The target is the bacterial ribonuclease VapC.

Target sequence: MAYLDTSVLGSYYCPETLSAAVNRALAALPAPAISPLVDVEFCSLLALKVRQRELTRAAAQKALAQFRQHLSDGYYQSLEIGAREYDIARTWLAGFNTPLRTLDALHLACAHAHGRTLWTTDKPLAQAAHALGVNHRLLKV

Starting nanobody binder, numbered sequentially along the chain: QVQLQESGGGLVQAGGSLRLSCAVSGITFSNYNMYWYRQAPGKQRELVAIINIADLIYYADSAKGRFTISRDNTKNTVYLQMDNLKPEDTAVYYCNASFGRRGYWGQGTQVTVSS

Here is the predicted structure of the unmutated complex.
């Protein structure tokens, strides 16, 4: 059972080198989980691509619509980030021995607290998960 | 039933061109991301190109500058125009349609590039 960080959604909905590997992995997965943080971050990713002229506004709207349709169809399970997840993330960061930033620590804490394997395309995040003993999968070519 | 049928393969001399088509039925085509893959004998299936519902396109390094993916939602068809073909492009070419949790595959079309 997997929790997907935003990097996985980015590769799935915005074609790039890792998209085929992400597509194969997700096709085999019965019930991927995300959080409201992933929802917000995906919107931010699309906004950035529009500002940088990598996407037109219309193309970004279509990508967002596809994601929203998958949410409405029940493709994703939504997991909460509450006080427990914030406490876990705070404790990891306060150890001062990882390169984690706030949002990545919250993804890891959400996956860990809910007993999910974190799926990511981000090598630094996967390395931090390994060091913290958090179940993870790095999606790569 | 969902059907993906590739066509347009064949034997071609190096430097030549082919246009592959993949006709899709049994789904709302405009909602599906479309992929071309290929598999050479003894090798793993590899990605060639992607076109999503937002018309965003990605090419594998082996395809950049020589291949062009396109889609026509009025004909429920995705195309792969292959130019300047090389013997290394010899493979079975497959189309794939993806929406949500499930993907659908065609049966493949053989492309053979002779030197």
């Amino acid at each position: 059972m997997a929790y997907l960080d935003t990097s996985v959604l980015g590769s799935y909905y915005c074609p790039e080198t890792l998209s085929a590997a992400v597509n194969r992995a997700l096709a085999a997965l019965p019930a991927p989980a995300i959080s409201p943080l992933v929802d917000v971050e995906f919107c931010s990713l699309l906004a950035l691509k529009v500002r940088q002229r990598e996407l037109t506004r219309a193309a970004a709207q279509k990508a967002l619509a596809q994601f929203r349709q998958h949410l409405s169809d029940g493709y994703y399970q939504s997991l909460e980030i509450g006080a427990r997840e914030y406490d876990i993330a705070r404790t990891w960061l306060a150890g001062f021995n990882t390169p984690l930033r706030t949002l990545d620590a919250l993804h890891l804490a959400c996956a860990h607290a809910h007993g999910r394997t974190l799926w990511t395309t981000d090598k630094p995040l996967a390395q931090a998960a390994h060091a913290l003993g958090v179940n993870h999968r790095l999606l790569k070519v | 039933q969902v059907q993906l049928q590739e066509s347009g393969g064949g034997l071609v001399q190096a430097g030549g061109s082919l246009r592959l088509s993949c006709a899709v039925s049994g789904i709302t085509f405009s909602n599906y991301n479309m992929y071309w893959y290929r598999q050479a004998p003894g090798k793993q299936r590899e990605l060639v190109a992607i076109i999503n519902i937002a018309d965003l396109i990605y090419y594998a390094d082996s395809a950049k500058g020589r291949f062009t993916i396109s889609r026509d939602n009025t004909k429920n068809t995705v195309y792969l125009q292959m130019d300047n073909l090389k013997p290394e492009d010899t493979a079975v070419y497959y189309c794939n349609a993806s929406f949500g949790r499930r993907g659908y595959w065609g049966q493949g079309t053989q492309v053979t590039v002779s030197s």

Every structure and outcome here is computed, and none comes from measurement.

Design 1 makes D55S/L56G in CDR2 of the starting binder, which is the reference until something improves on it. Binder D55 only grazes target K62, while binder L56 rests against target P15 and L55. Is this pair predicted to be a help, a hindrance or neither for binding?

Result: A hindrance in the prediction, so the reference stays. No reliable bound arrangement emerges. Glycine removes a hydrophobic side chain and may loosen the loop, though the two edits cannot be judged separately.

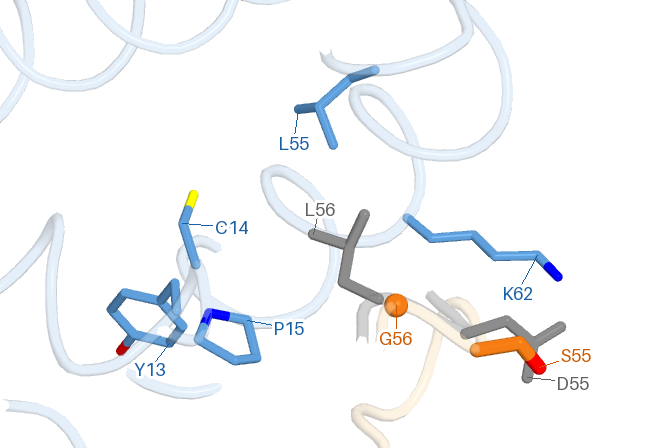
D55S/L56G is overlaid on the earlier pose, with old side chains in gray, new ones in orange, and target Y13, C14, P15, L55 and K62 in blue. Throughout, dashed lines are the polar contacts of just the one model drawn; the text follows the consensus of the predictions, so the two can differ.

Design 2 makes N31D/I50G. Binder N31 in CDR1 hardly reaches target Q66, and binder I50 in CDR2 lies against target P15. Does this variant enhance predicted binding?

Result: No, it reduces predicted binding and is dropped. The binder cannot be placed on the target with confidence. Lost hydrophobic contact with the proline is a plausible cause, but the new negative charge may also contribute.

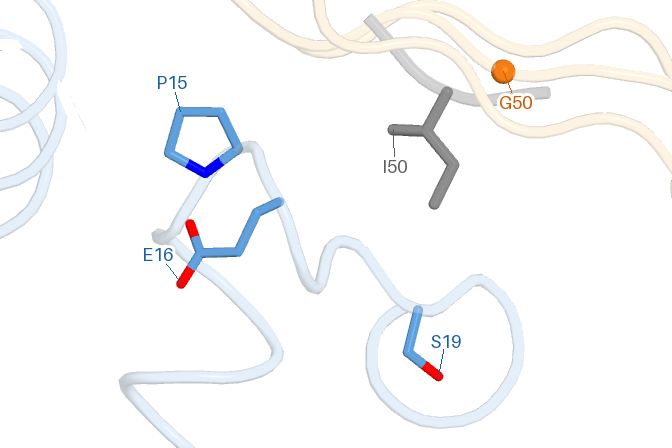
I50G is shown with target P15, E16 and S19.

Design 3 makes N96R in CDR3, where the binder's asparagine just brushes target N23. Is this variant worth pursuing for binding?

Result: No, it is predicted to bind worse, and N96 stays. Its position on the target is uncertain, so contacts offer no explanation. A long, charged arginine may be hard to accommodate here.

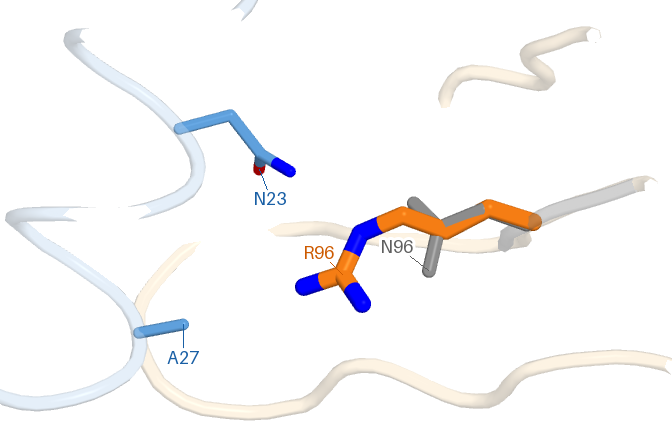
N96R is overlaid on the earlier pose beside target N23 and A27.

Design 4 makes I50R/A54G in CDR2. Binder I50 contacts target P15, and binder A54 sits against A59 and K62 on a target helix. What is the verdict: help, hindrance or neither?

Result: A predicted hindrance, and neither edit is kept. The complex has no dependable modelled arrangement. Both glycine and arginine at binder position 50 accompany a setback, which suggests a need for a hydrophobic side chain, although neither is tested alone.

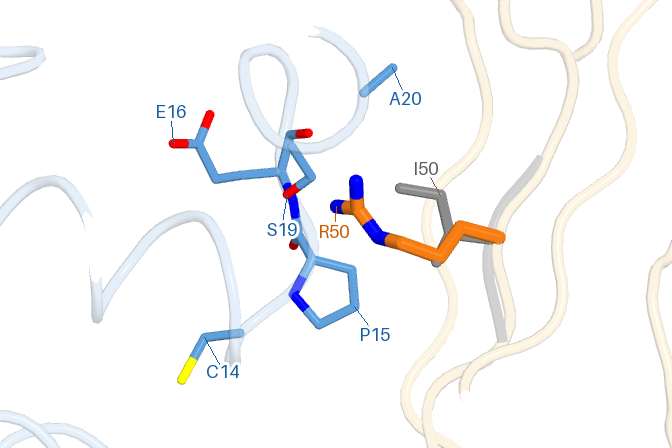
I50R is overlaid on the earlier pose near target C14, P15, E16, S19 and A20.

Design 5 makes G100I in CDR3. The backbone of binder G100 hydrogen-bonds to target Y12 and H70. Is the edit expected to enhance binding?

Result: Yes, it greatly enhances predicted binding, and this becomes the reference. Binder I100 keeps the backbone bond to target Y12 and nestles among target Y12, H70, Y75 and Y76. Binder F99 trades contact with target Q69 for target Y75, to which binder R102 now hydrogen-bonds. The likely reason is that isoleucine fills an aromatic hollow that glycine leaves empty, burying nonpolar surface.

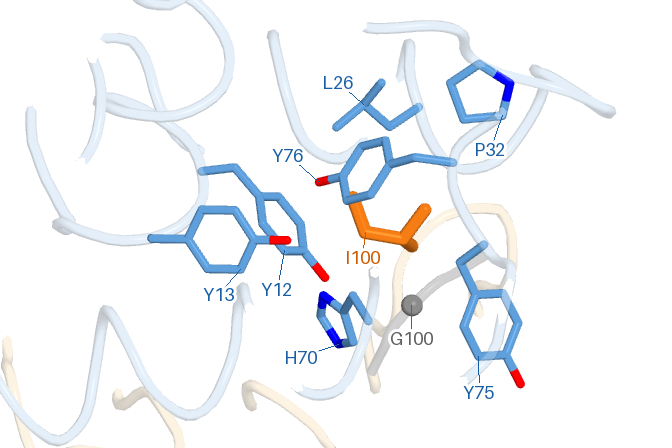
G100I is shown among target Y12, P32, H70, Y75 and Y76.

Design 6 makes F99K in CDR3. The ring of binder F99 leans on target H70 and Y75. Is this one worth pursuing?

Result: Not for binding, which is predicted to be about the same, so F99 stays. Binder K99 hydrogen-bonds to target Y75 as binder R102 loses that bond, and binder Y35 gains one to target N23. The new polar contacts may roughly offset what is lost.

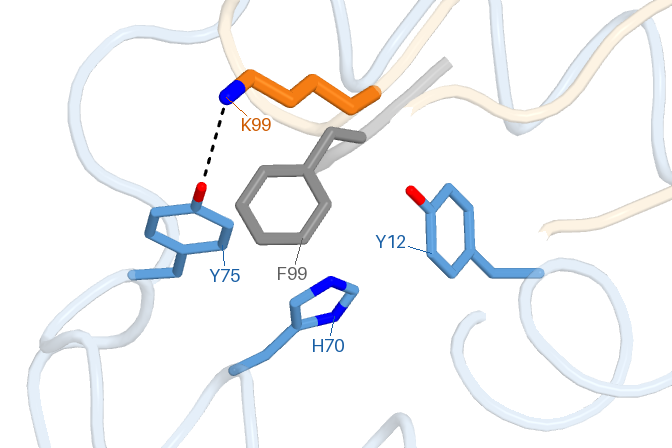
F99K is shown with target Y12, H70 and Y75.

Design 7 makes Y58W/G103P. Binder Y58 in CDR2 lies along target P15, E16 and T17 and hydrogen-bonds to T17, while binder G103 in CDR3 skims target A27. Do these edits help, hinder or do neither?

Result: They hinder predicted binding severely and are discarded. Binder W58 covers the same loop without the hydrogen bond, and binder P103 presses on target A27. Binder Y37 loses target A20, and binder I100 gains target P32 but loses target H70 and its bond to target Y12. The missing tyrosine hydroxyl, proline's restriction of the backbone, or both could be responsible.

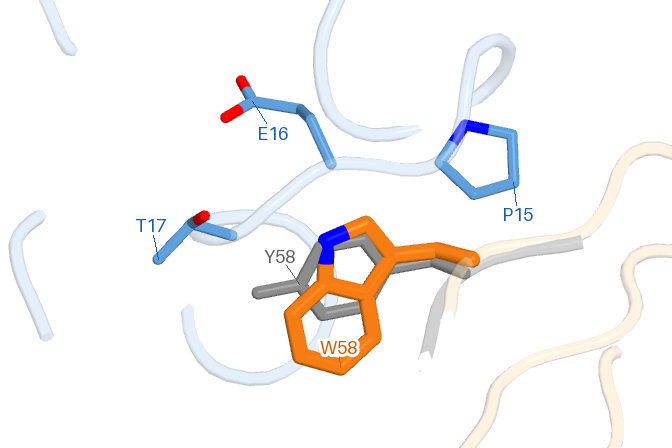
Y58W is shown beside target P15, E16 and T17.

Design 8 makes R101G in CDR3. Binder R101 hydrogen-bonds to the backbone of target P30 and lies against target P30, P32 and Y75. Does the variant enhance modelled binding?

Result: Yes, modelled binding improves, making this the reference. Binder G101 forms backbone-to-backbone hydrogen bonds with target L26 and L29, as does binder R102 with target A27. Binder I100 gains target P32 and binder Y35 bonds to target N23, while binder I100 and R102 give up their contacts with target Y75. Removing the arginine probably lets the loop's backbone settle against the end of the target helix.

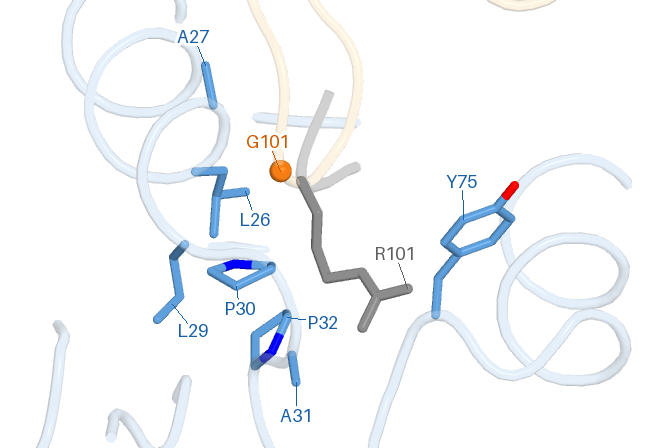
R101G is shown with target L26, A27, L29, P30, P32 and Y75.

Design 9 makes I53V/L56I in CDR2. Binder I53 touches target Q66, and binder L56 meets target P15, L55 and A59. Is the pair worth taking further?

Result: Not for binding, which is essentially unchanged in the prediction, so the reference stands. Both new side chains keep the same partners, suggesting that these sites tolerate modest changes in aliphatic shape.

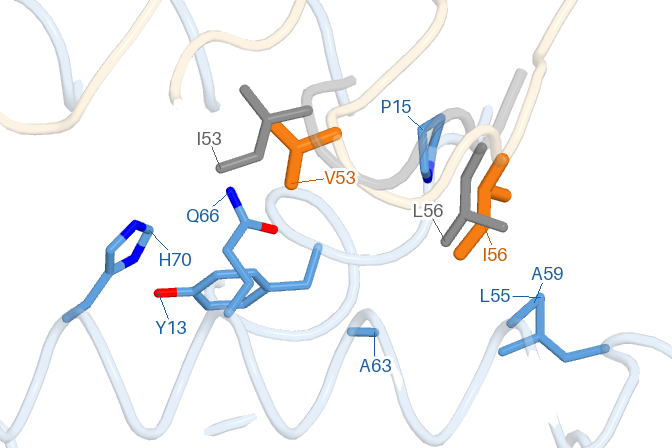
I53V/L56I is shown with target P15, L55, A59 and Q66.

Design 10 makes A54F/I57L in CDR2. Binder A54 rests on target K62, and binder I57 has only marginal contact with target P15. Would you expect a help, a hindrance or neither?

Result: A large predicted hindrance, and the pair is dropped. Binder F54 spreads over target K62, A65 and Q66, and binder L57 remains peripheral. Binder N52, however, loses its hydrogen bond to the backbone of target Y13. The bulky ring may displace CDR2, though I57L could share the blame.

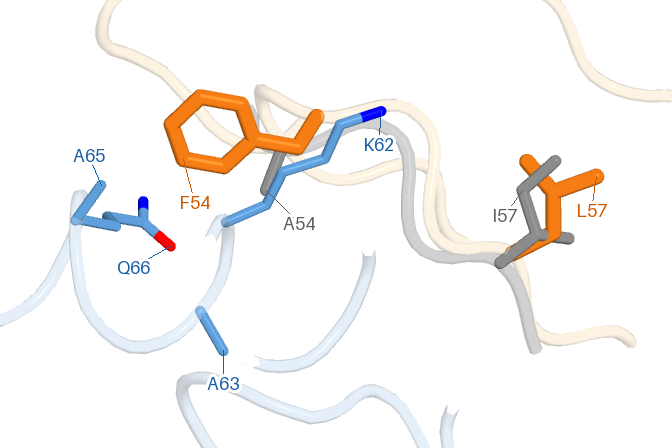
A54F/I57L is shown with target K62, A63, A65 and Q66.

Design 11 makes N33G in CDR1. In the reference, binder N33 makes only glancing contact with target Y12, N23 and Q66. Does this edit enhance predicted binding?

Result: No, predicted binding is about the same, and N33 stays. Binder G33 has no consistent target partner, and binder L56 loses target A59. The asparagine apparently contributes little at this stage.

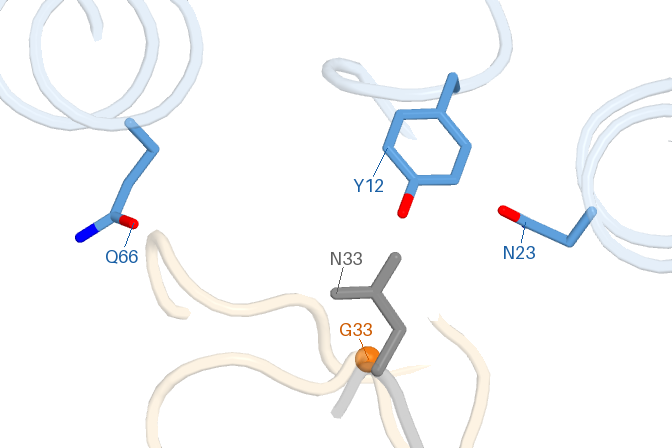
N33G is shown near target Y12, N23 and Q66.

Design 12 makes Y58L in CDR2. Binder Y58 covers target P15, E16 and T17 and hydrogen-bonds to the threonine. Is the variant worth pursuing?

Result: No, it is expected to bind worse, so tyrosine stays. Binder L58 still meets target P15 and E16 but loses T17, and binder L56 loses target A59. Both leucine and tryptophan forfeit the hydrogen bond, which suggests that tyrosine's combination of ring and hydroxyl suits this target loop.

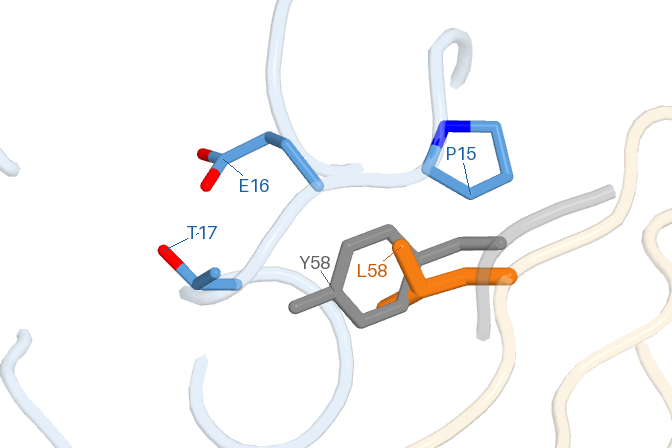
Y58L is shown beside target P15, E16 and T17.

Design 13 makes I53V/G103E. Binder I53 in CDR2 contacts target Q66, and binder G103 in CDR3 scarcely reaches target A27. Is the combination a help, a hindrance or neither?

Result: A predicted help, and both edits enter the reference. Binder V53 retains target Q66, while binder E103 rests on target A27 and forms a salt bridge with target R24. Since I53V made little difference alongside L56I, the glutamate is the likelier source of the gain, though it is not tested alone.

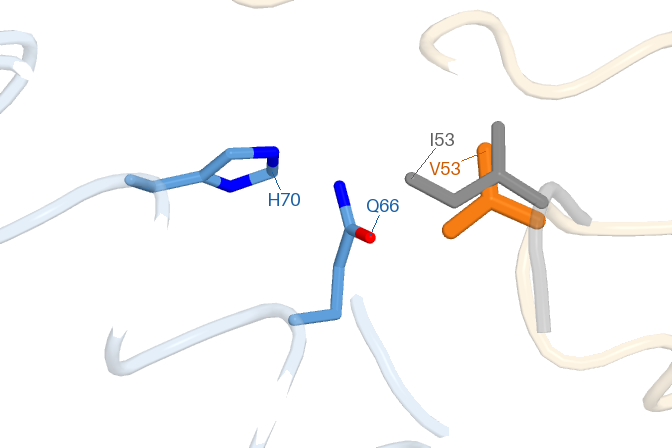
I53V is shown with target Q66 and H70.

Design 14 makes A54I/S98G. Binder A54 in CDR2 touches target K62, and binder S98 in CDR3 now only brushes target Y12, N23 and A27. Does the pair enhance computed binding?

Result: Yes, computed binding improves, and this becomes the reference. Binder I54 reaches target A63 as well as K62. Binder G98 grazes target Y12 and N23, and binder G101 loses its backbone bond to target L29. Isoleucine may cover more of the helix without phenylalanine's bulk, or glycine may ease the shape of CDR3; their effects cannot be separated.

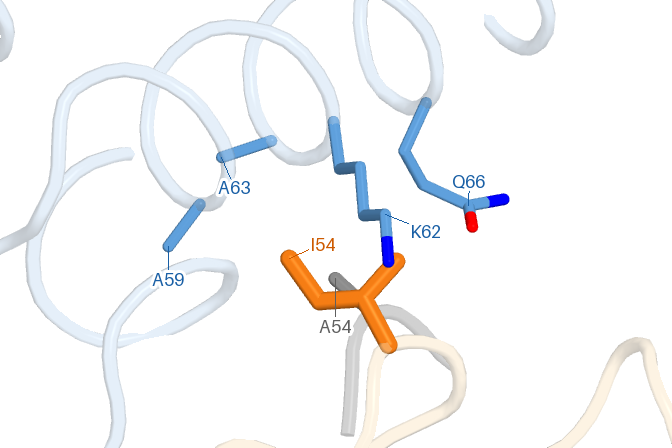
A54I is shown with target A59, K62, A63 and Q66.

Design 15 makes L56F in CDR2. Binder L56 sits against target P15 and L55. Is this edit worth carrying forward for binding?

Result: No, it is predicted to bind far worse, and L56 stays. Binder F56 keeps those partners and adds target C14 and A59, but binder I50 loses target S19. The contacts do not readily explain so large a drop. Since isoleucine is tolerated, the rigid ring may crowd a site that suits aliphatic side chains.

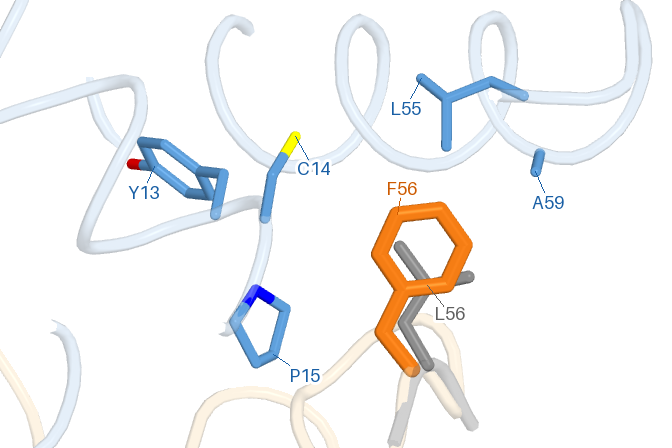
L56F is shown with target Y13, C14, P15, L55 and A59.

Design 16 makes G101H in CDR3. Binder G101 shares a backbone hydrogen bond with target L26. What is your verdict: help, hindrance or neither?

Result: Neither, really, in the prediction, so G101 stays. Binder H101 keeps that bond, hydrogen-bonds to the backbone of target L29 and P30, and contacts target P30, P32 and Y75. Binder I100 also regains target Y75. Glycine and histidine both make the bond to target L26 that arginine lacked, so backbone placement may matter more here than side-chain size.

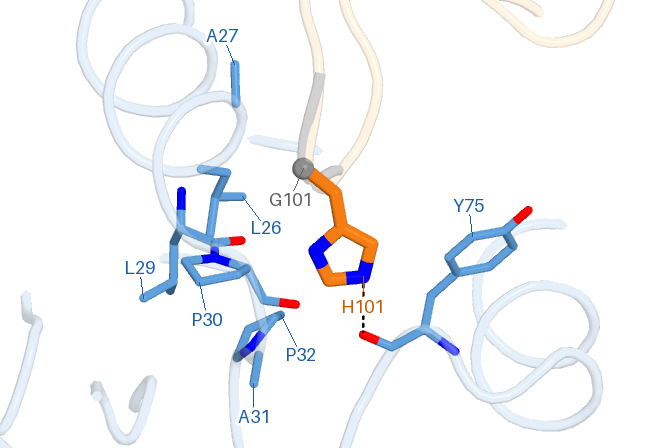
G101H is shown with target L26, L29, P30, P32 and Y75.

Design 17 makes V53I/I100G. Binder V53 in CDR2 touches target Q66, and binder I100 in CDR3 lies among target Y12, P32 and Y76. Does this variant enhance predicted binding?

Result: No, it sharply reduces predicted binding, and the reference stands. Binder G100 makes a backbone bond with target L26 but leaves the hollow unfilled. Binder Y58 and R102 lose their bonds to target T17 and A27, respectively, and new contacts from binder N31, I54 and F99 do not compensate. Given the large gain from G100I alone, losing that isoleucine is the probable cause.

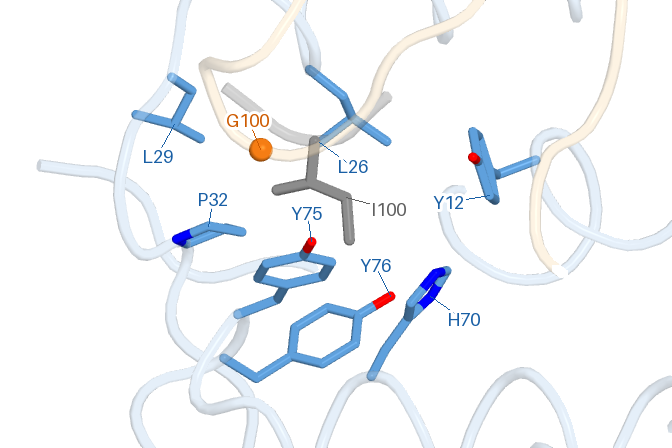
I100G is shown with target Y12, L26, P32, H70, Y75 and Y76.

The best overall is design 14, which carries I53V/A54I/S98G/G100I/R101G/G103E. It is predicted to bind far better than the starting nanobody, with a confidently modelled interface.

Final sequence: QVQLQESGGGLVQAGGSLRLSCAVSGITFSNYNMYWYRQAPGKQRELVAIINVIDLIYYADSAKGRFTISRDNTKNTVYLQMDNLKPEDTAVYYCNAGFIGREYWGQGTQVTVSS

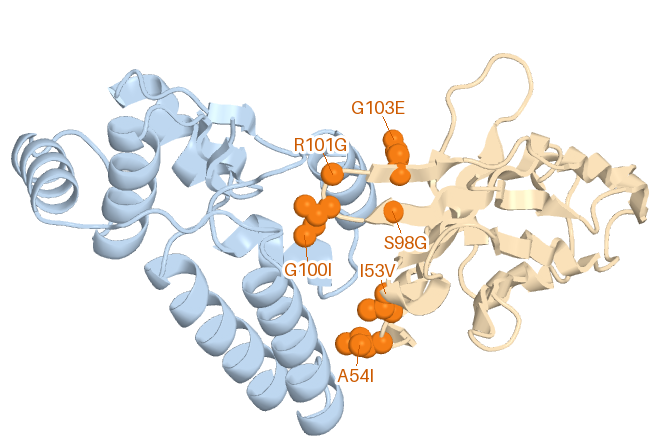
The final complex shows the target in pale blue and the binder in pale orange, with side chains that differ from the start as orange spheres.

Against VapC, the predictions most clearly favor a hydrophobic side chain, here isoleucine, at binder position 100 to fill the hollow by target Y12, P32 and Y76. They also favor backbone hydrogen bonds from binder positions 101 and 102 to target L26 and A27, with glycine or histidine preferred to arginine at 101. Glutamate at binder position 103 appears useful, although only its contact with target A27, and not its salt bridge, appears in the final model.

Around target P15, the predictions favor isoleucine at binder position 50, leucine or isoleucine at 56, and tyrosine at 58, with binder N52 bonded to the backbone of target Y13. Aliphatic side chains at binder positions 53 and 54 suit the target helix bearing K62, A63 and Q66. Binder Y35, Y37 and L47 meet target N23 or A20 but are untested, while binder positions 33 and 99 tolerate the edits tried.

The predictions argue against phenylalanine at binder position 56, leucine at 58, arginine at 96 and glycine at 100. On the weaker evidence of paired edits, they also discourage glycine or arginine at 50, phenylalanine at 54, glycine at 56, tryptophan at 58 and proline at 103. Overall, they favor filling empty space while preserving the fit of neighboring residues, since added contacts alone do not reliably improve a design.